# Antibody substitutions at the surface of an ArsR-type protein

The target was a bacterial protein containing an ArsR-type helix-turn-helix domain. Its site combined an exposed helix with neighbouring loops and strands, where acidic side chains surrounded small nonpolar patches.

Target sequence: MKKTASAFKAIGEPNRLKIVELLSSGEKCVCEIEAALDLPQNLVSHHLRVLREADLITVCCEAQWKHYSLNKKSINSLAKNLQNLTHKKCSNISPRKSCTL

Starting antibody Fv: VH: QVQLVQSGAEVKKPGESLKISCKGSGYSFRYLAIGWVRQKPGKGLEWVGIIALRSGITRYSPSFQGLVTFSADKSSSTAYLQWSSLQASDTAIYYCARLNTLTPSYAMDVWGQGTTVTVSS VL: QSVLTQPPSASGTPGQRVTISCSGGSSNIGSNYVNWYQQLPATAPKLLIYNTNQRPSGVSDRFSGSKSGTSASLAISGLQSVDEADYFCAARGVRGLRMLFGGGTKLTVL

Predicted starting complex, target first:
Amino acid sequence: MKKTASAFKAIGEPNRLKIVELLSSGEKCVCEIEAALDLPQNLVSHHLRVLREADLITVCCEAQWKHYSLNKKSINSLAKNLQNLTHKKCSNISPRKSCTL
Amino acid sequence: QVQLVQSGAEVKKPGESLKISCKGSGYSFRYLAIGWVRQKPGKGLEWVGIIALRSGITRYSPSFQGLVTFSADKSSSTAYLQWSSLQASDTAIYYCARLNTLTPSYAMDVWGQGTTVTVSS
Amino acid sequence: QSVLTQPPSASGTPGQRVTISCSGGSSNIGSNYVNWYQQLPATAPKLLIYNTNQRPSGVSDRFSGSKSGTSASLAISGLQSVDEADYFCAARGVRGLRMLFGGGTKLTVL
Repeated sequence: MKKTASAFKAIGEPNRLKIVELLSSGEKCVCEIEAALDLPQNLVSHHLRVLREADLITVCCEAQWKHYSLNKKSINSLAKNLQNLTHKKCSNISPRKSCTL
Repeated sequence: QVQLVQSGAEVKKPGESLKISCKGSGYSFRYLAIGWVRQKPGKGLEWVGIIALRSGITRYSPSFQGLVTFSADKSSSTAYLQWSSLQASDTAIYYCARLNTLTPSYAMDVWGQGTTVTVSS
Repeated sequence: QSVLTQPPSASGTPGQRVTISCSGGSSNIGSNYVNWYQQLPATAPKLLIYNTNQRPSGVSDRFSGSKSGTSASLAISGLQSVDEADYFCAARGVRGLRMLFGGGTKLTVL
């Protein structure tokens, strides 16, 4: 529950959602993310840090390059947690008289 | 041994199209980001923009937006710069350079030899 | 129309120390690292200094860079005739991977 709330907080910012969307087509180097976003450099770095600390993206250094990918397991878990909230049944609710507008 | 080799000099008339190339060798092409830089005769360096060769993601300098097009062929490790309609003011040397994106400054650490483009009536 | 301002020329005699200034603003030099490029006559630019004060392999320690606030400086100690070239500062702008260049400084070795 605490990890779920933190992950929603991390995605719930327009620019961080844009980064997640960009990475949906595959891994990107930091330069590709910065080229795609119209943001200050330090703000892009901040958003990447927030997403990485929420375990929603992963970072890898390969040779001379740093690249980012979605953490698909974490994102799928977040989606499941949200869906599970809509499948809970109401209990002990009297029909018609307990449910008011 | 990392190299960028550019296509040869071009002499053109106003209104003609042109595509020049920048071929990379001696390194992994997977994350190559190529910057284009213009130098008019007797003038300084001007940023044209960047292309990431694997993804095709581009960003143009505002001064060049709509005036040039970047493209890439990742199978040949080649970046391209093209004009649909050249003007006399496009006369310059055009450099390609590799951006080192591990450096915070995004240093251009490898440069092509330049392609001289002359546009005159 | 350079956003970064350099003196158009500089000069010195062999053995002297010369500095080349680069003036910008809070949205470029003030927020970002600075690169310096050397361009020898009729050649492509070469990276001389990156990350404000770092030298790539093969660049003499006679070259050093620094910045203070919105201004950057390239220093060349022990000036040699082979240092006669154009020198350009560069910095990232705040947005969209925009690289900014100074107008260049022509260094003459007397």

Residues were numbered sequentially along each chain, not by an antibody convention. All structures and binding outcomes were predictions from modelling, not measurements.

## Heavy-chain S55D/R59W/T103I

Heavy-chain S55D/R59W/T103I decreased predicted affinity relative to the starting design. Originally, heavy-chain Ser55 hydrogen-bonded to target Glu32, heavy-chain Arg59 bonded to the target backbone at Ala35 and Leu37, and heavy-chain Thr103 had no stable contact. The mutant could not be placed reliably, so disruption of these bonds remained only a possible explanation.

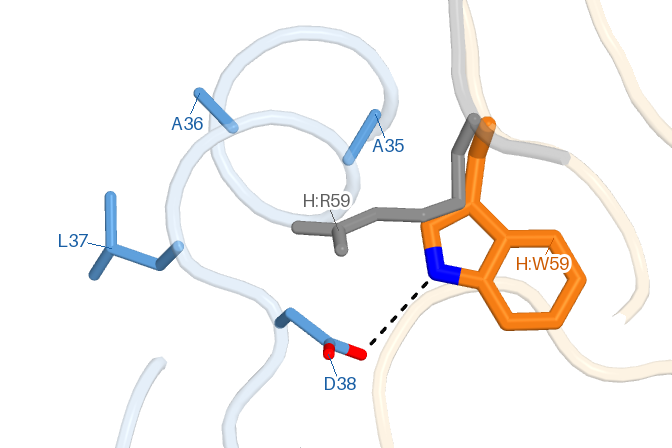
Heavy-chain R59W beside target Ala35 to Asp38, with the old side chain gray, the new one orange and target residues blue. These views use one predicted model apiece and draw its polar contacts as dashes; the text counts only contacts that most of the models share.

## Light-chain R92K

Predicted affinity also decreased with light-chain R92K. The arginine had formed a salt bridge with target Glu34 and a hydrogen bond to target Gln41. No dependable pose emerged for the mutant, but because lysine retained the charge, arginine's reach or branched hydrogen-bonding group probably mattered.

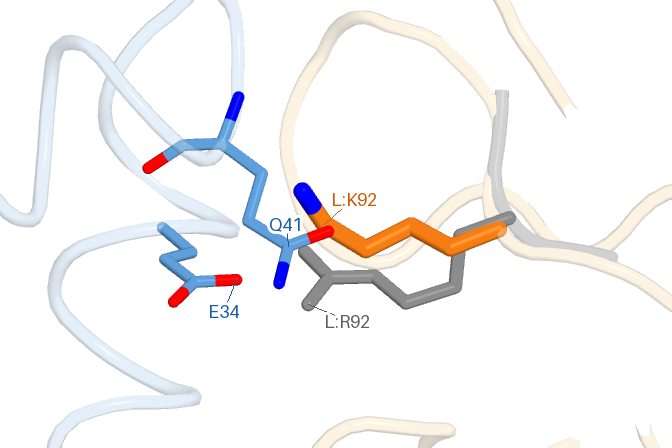
Light-chain R92K, overlaid on the earlier pose, with target Glu34 and Gln41.

## Light-chain V94E

Light-chain V94E left predicted affinity essentially unchanged, and the starting design remained the current lead. Valine had rested against target Pro40 and shared a backbone hydrogen bond with target Gln41, whereas glutamate only grazed target Leu39 and Pro40. The original contacts therefore seemed to contribute little.

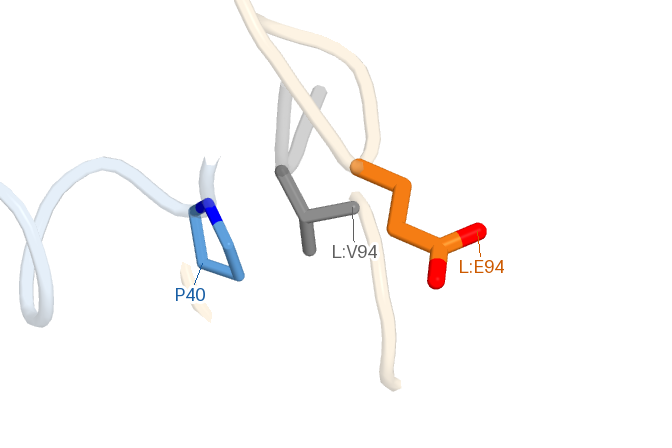
Light-chain V94E near target Pro40.

## Heavy-chain A33S/A52F/N100D

Heavy-chain A33S/A52F/N100D produced a large increase in predicted affinity and became the current lead. Heavy-chain Ala52 had contacted target Glu32, and phenylalanine extended that packing to target Cys31. Neither heavy-chain Ser33 nor Asp100 made a persistent contact. Fuller coverage of the helix by an aromatic ring was a plausible cause, although the substitutions were not separated.

Elsewhere, heavy-chain Arg59 gained a hydrogen bond to the target Ala36 backbone, heavy-chain Tyr106 bonded to target Gln41, and light-chain Arg98 formed a salt bridge with target Asp38. Target Gln41 lost its packing with light-chain Arg92 and its backbone bond to light-chain Val94.

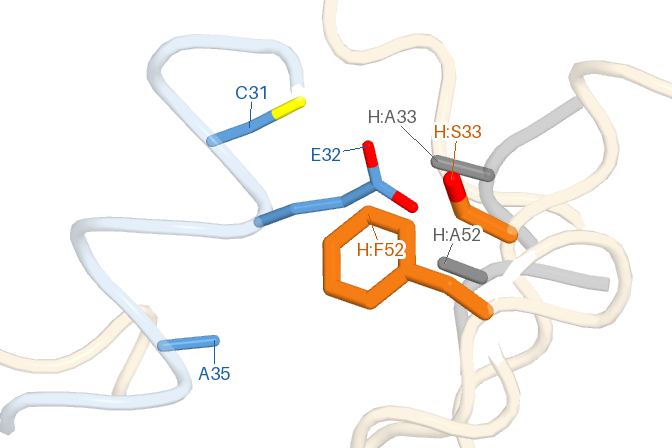
Heavy-chain A52F and A33S with target Cys31, Glu32 and Ala35.

## Heavy-chain F52M/T101A and light-chain R95S

Combining heavy-chain F52M/T101A with light-chain R95S sharply decreased predicted affinity. In the current lead, heavy-chain Phe52 and Thr101 together covered target Cys31, Glu32 and Trp65, while light-chain Arg95 lay along target Asp38 to Pro40. Smaller or more flexible replacements may have eroded this packing, but the mutant's pose was too uncertain to tell.

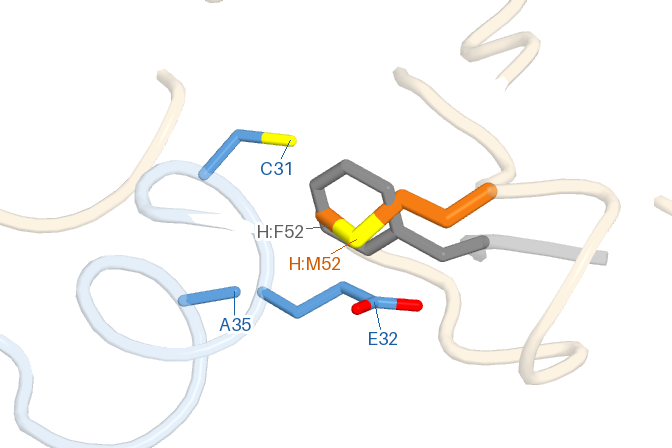
Heavy-chain F52M with target Cys31, Glu32 and Ala35.

## Heavy-chain R30N/I57R/R59T

A large decrease in predicted affinity followed heavy-chain R30N/I57R/R59T. Heavy-chain Arg30 had paired with target Glu27 and Glu62, heavy-chain Ile57 had lain against target Lys28, Glu32 and Ala36, and heavy-chain Arg59 had bonded to the helix backbone. Lost polar contacts and a new positive charge near target Lys28 were both possible causes, with no reliable structure to distinguish them.

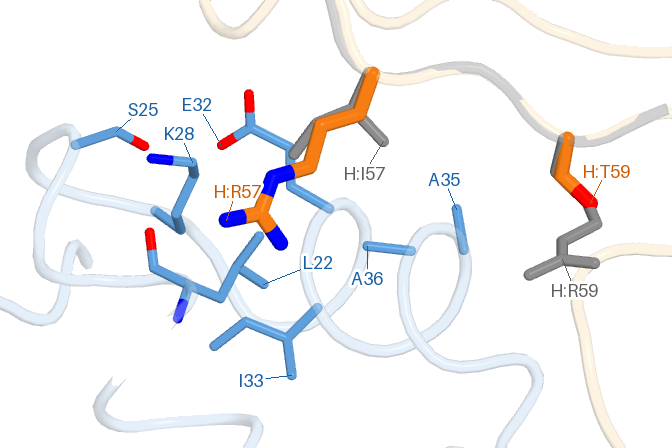
Heavy-chain I57R and R59T, overlaid on the earlier pose, near target Lys28, Glu32, Ala35 and Ala36.

## Heavy-chain S55D/L102G

Predicted affinity increased with heavy-chain S55D/L102G, and both substitutions were carried forward. Heavy-chain Asp55 exchanged serine's hydrogen bond to target Glu32 for a salt bridge with target Lys28, despite lying near the glutamate's like charge. Heavy-chain Gly102 gave up most of leucine's contact with target Gln64 and Trp65.

Nearby, heavy-chain Tyr31 gained packing against target Glu62, and heavy-chain Arg54 bonded to target His67. Heavy-chain Thr101 switched from packing to hydrogen bonding with target Trp65. The benefit could have come from the new charge pair, from room to settle against the strands, or from both.

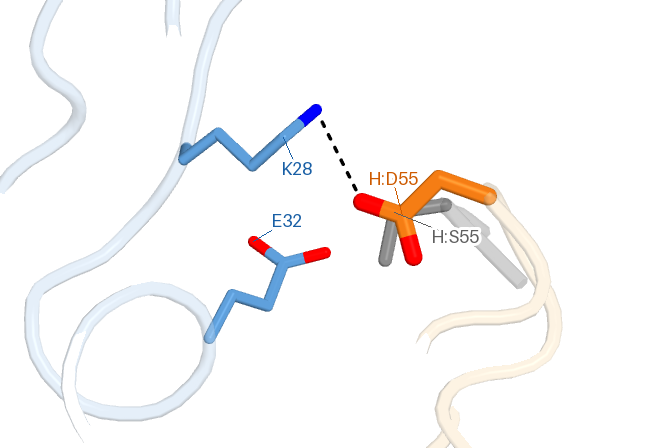
Heavy-chain S55D with target Lys28 and Glu32.

## Light-chain L97I

Light-chain L97I increased predicted affinity, making this mutant the current lead. Leucine had contacted target Cys31 and Ala35, whereas isoleucine met target Glu34 and Ala35. Since the two side chains were equal in size, branching closer to the backbone apparently suited this helical face better.

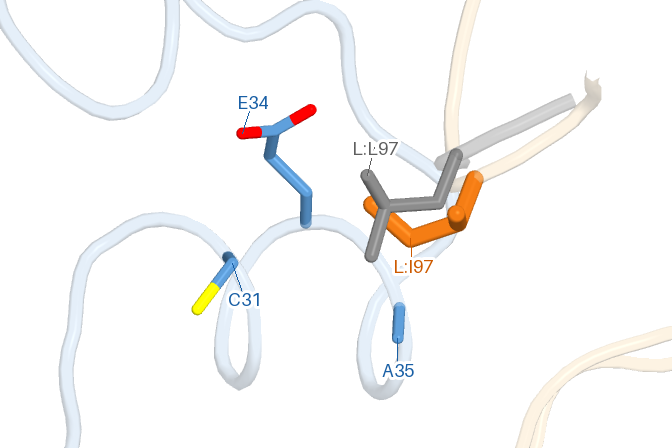
Light-chain L97I with target Cys31, Glu34 and Ala35.

## Heavy-chain R30I/G102L

With heavy-chain R30I/G102L, predicted affinity decreased greatly. Isoleucine removed the salt bridge to target Glu62, while leucine restored packing against target Gln64 and Trp65. Packing was also lost between heavy-chain Ile57 and target Ala35, and between heavy-chain Tyr106 and target Glu34. Either the missing charge or a shift caused by the added bulk might have been responsible.

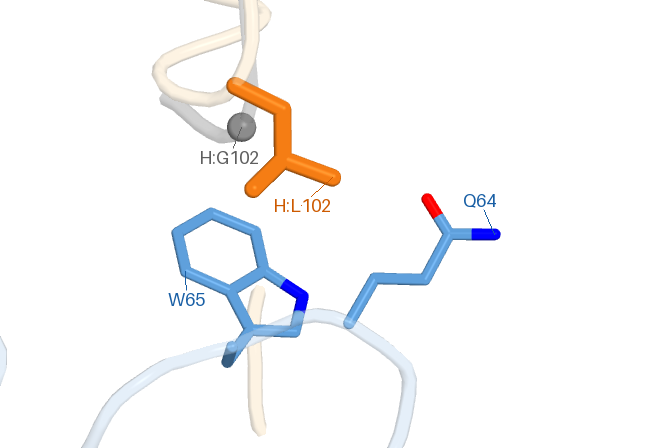
Heavy-chain G102L beside target Gln64 and Trp65.

## Heavy-chain R30H/Y31G/I57F

The heavy-chain R30H/Y31G/I57F mutant showed a steep decrease in predicted affinity. It replaced the arginine paired with target Glu62 and removed the tyrosine ring that had covered target Glu62, Trp65 and His67. It also put a bulkier group where isoleucine had fitted the helix. Any of these could have contributed, and modelling gave no trustworthy arrangement.

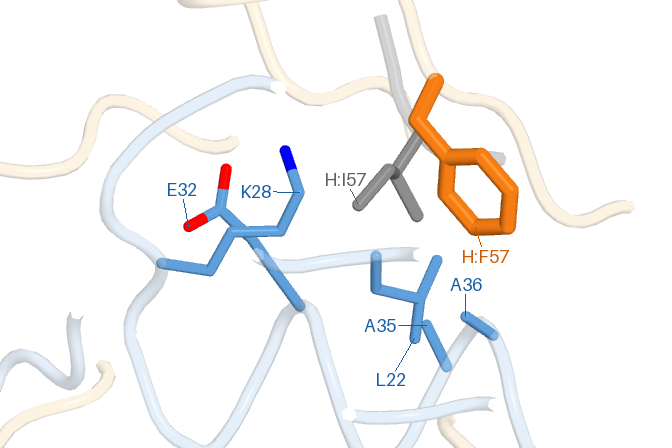
Heavy-chain I57F with target Leu22, Lys28, Glu32, Ala35 and Ala36.

## Light-chain V94E in a later background

Retested on the current lead, light-chain V94E made no appreciable difference to predicted affinity and was not retained. Both valine and glutamate merely brushed target Pro40, consistent with a peripheral position.

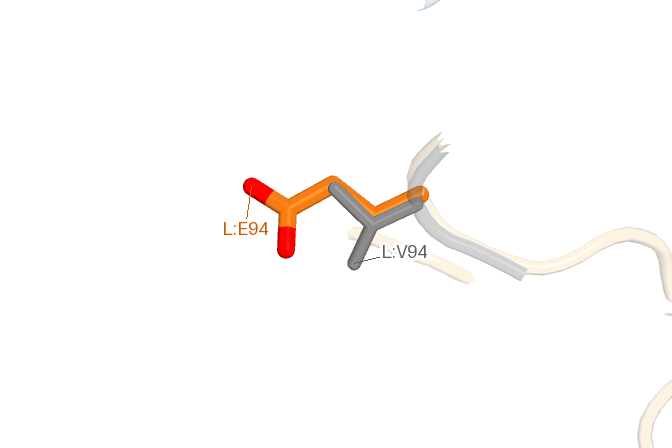
Light-chain V94E, with no target residue near enough to be drawn.

## Heavy-chain R59W/T103I

Predicted affinity held roughly steady with heavy-chain R59W/T103I, so the current lead was kept. Tryptophan preserved packing against target Ala35 and Asp38, replacing arginine's bonds to the backbone with a hydrogen bond to that aspartate. Isoleucine only skimmed target Gln64.

Target Gln41 exchanged hydrogen bonds with heavy-chain Tyr106 and light-chain Arg92 for bonds to the backbone of light-chain Gly93 and Val94. Such gains and losses may have cancelled. The earlier decrease involving this pair had included heavy-chain S55D and arisen in a different background, suggesting that context mattered.

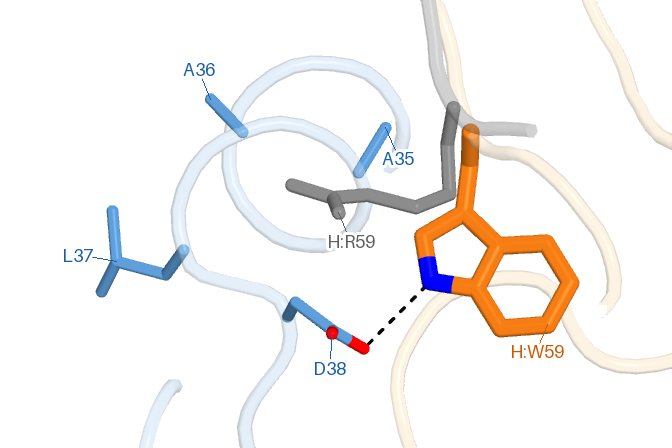
Heavy-chain R59W alongside target Ala35 to Asp38.

## Heavy-chain D100N and light-chain V94E

Heavy-chain D100N with light-chain V94E gave about the same predicted affinity and was not adopted. Before and after substitution, the heavy-chain position made only marginal contact with target Gln64 and Trp65, as did the light-chain position with target Pro40. The charge of heavy-chain Asp100 thus appeared dispensable.

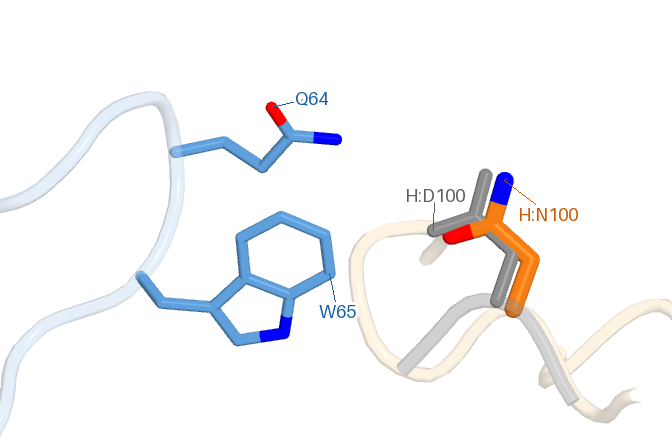
Heavy-chain D100N near target Gln64 and Trp65.

## Heavy-chain D55S and light-chain R98H

Pairing heavy-chain D55S with light-chain R98H strongly decreased predicted affinity. The aspartate had formed a salt bridge with target Lys28, and the arginine with target Asp38. Serine and a mostly neutral histidine were unlikely to sustain these pairings, although the mutant's placement remained unresolved.

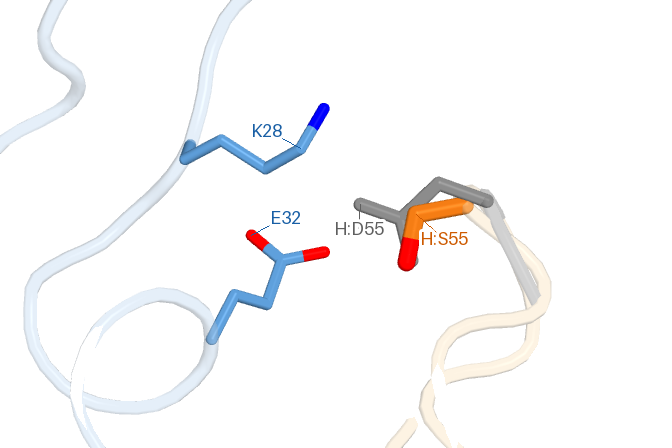
Heavy-chain D55S, overlaid on the earlier pose, with target Lys28 and Glu32.

## Light-chain G96F

Light-chain G96F alone caused a large decrease in predicted affinity. The ring added packing against target Cys31, Glu34 and Ala35, but glycine's backbone hydrogen bond to target Leu39 disappeared. Light-chain Arg95 also lost its packing against that leucine, and light-chain Arg98 its salt bridge to target Asp38. Glycine probably allowed a loop conformation that phenylalanine could not maintain.

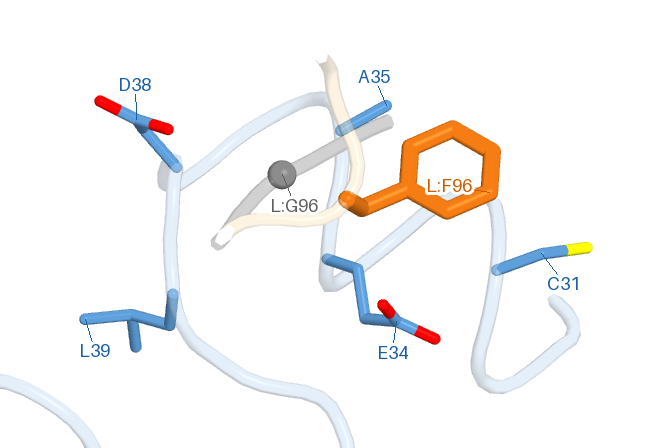
Light-chain G96F with target Cys31, Glu34, Ala35, Asp38 and Leu39.

## Heavy-chain R54K/T101A and light-chain R98Q

Predicted affinity decreased for heavy-chain R54K/T101A with light-chain R98Q. Heavy-chain Arg54 had bridged target Glu27 and Glu32 and bonded to target His67, whereas lysine bonded only to the target Glu27 backbone. Heavy-chain Ala101 contacted target Cys31 and Trp65 without threonine's hydrogen bond, and light-chain Gln98 no longer engaged target Asp38. These polar losses plausibly shared responsibility.

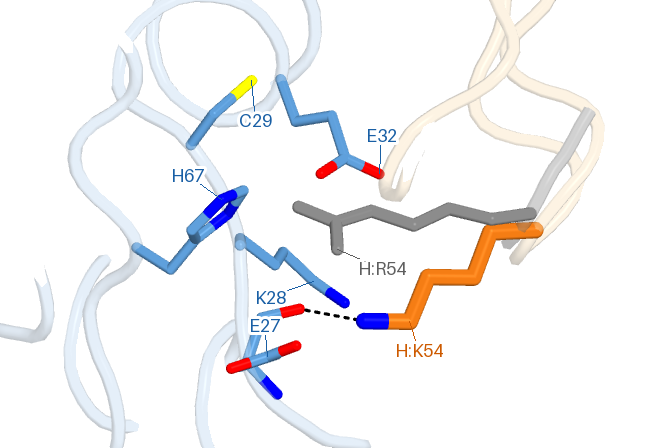
Heavy-chain R54K with target Glu27, Lys28, Cys29, Glu32 and His67.

## The resulting design

The best design carried heavy-chain A33S/A52F/S55D/N100D/L102G and light-chain L97I. Its predicted affinity was far above that of the start, and its interface was modelled with moderate confidence.

Final antibody Fv: VH: QVQLVQSGAEVKKPGESLKISCKGSGYSFRYLSIGWVRQKPGKGLEWVGIIFLRDGITRYSPSFQGLVTFSADKSSSTAYLQWSSLQASDTAIYYCARLDTGTPSYAMDVWGQGTTVTVSS VL: QSVLTQPPSASGTPGQRVTISCSGGSSNIGSNYVNWYQQLPATAPKLLIYNTNQRPSGVSDRFSGSKSGTSASLAISGLQSVDEADYFCAARGVRGIRMLFGGGTKLTVL

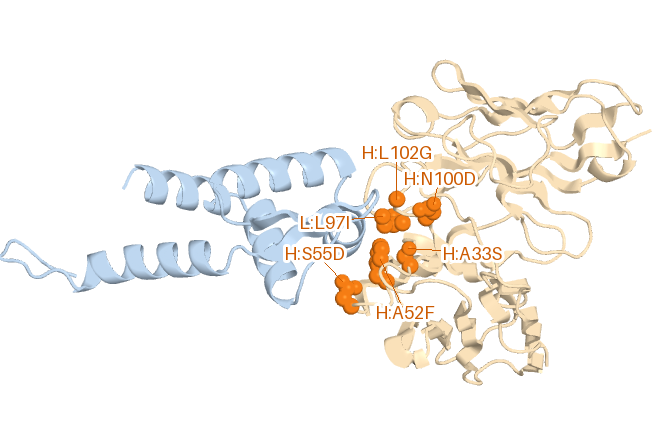
The final complex, with the target pale blue, the binder pale orange and side chains differing from the start as orange spheres.

The predictions favored nonpolar packing over the target helix, supplied by an aromatic heavy-chain Phe52 and by branched heavy-chain Ile57 and light-chain Ile97. At the target strands, they favored heavy-chain Tyr31 and Thr101 as hydrogen-bonding partners, alongside a small heavy-chain Gly102. Heavy-chain Tyr106 bonded to target Glu34 and Gln41 but was never varied.

Around this core, the preferred designs matched the target's charges. Heavy-chain Arg30 faced target Glu62, heavy-chain Arg54 faced target Glu27 and Glu32, and heavy-chain Asp55 faced target Lys28. Light-chain Arg92 and Arg98 met target Glu34 and Asp38, respectively. Most of these preferences were inferred from combined substitutions.

The predictions argued against shortening light-chain Arg92 to lysine, placing a bulky ring at light-chain Gly96, or stripping away charge pairs, even where packing was gained. They tolerated light-chain V94E and heavy-chain D100N and R59W/T103I.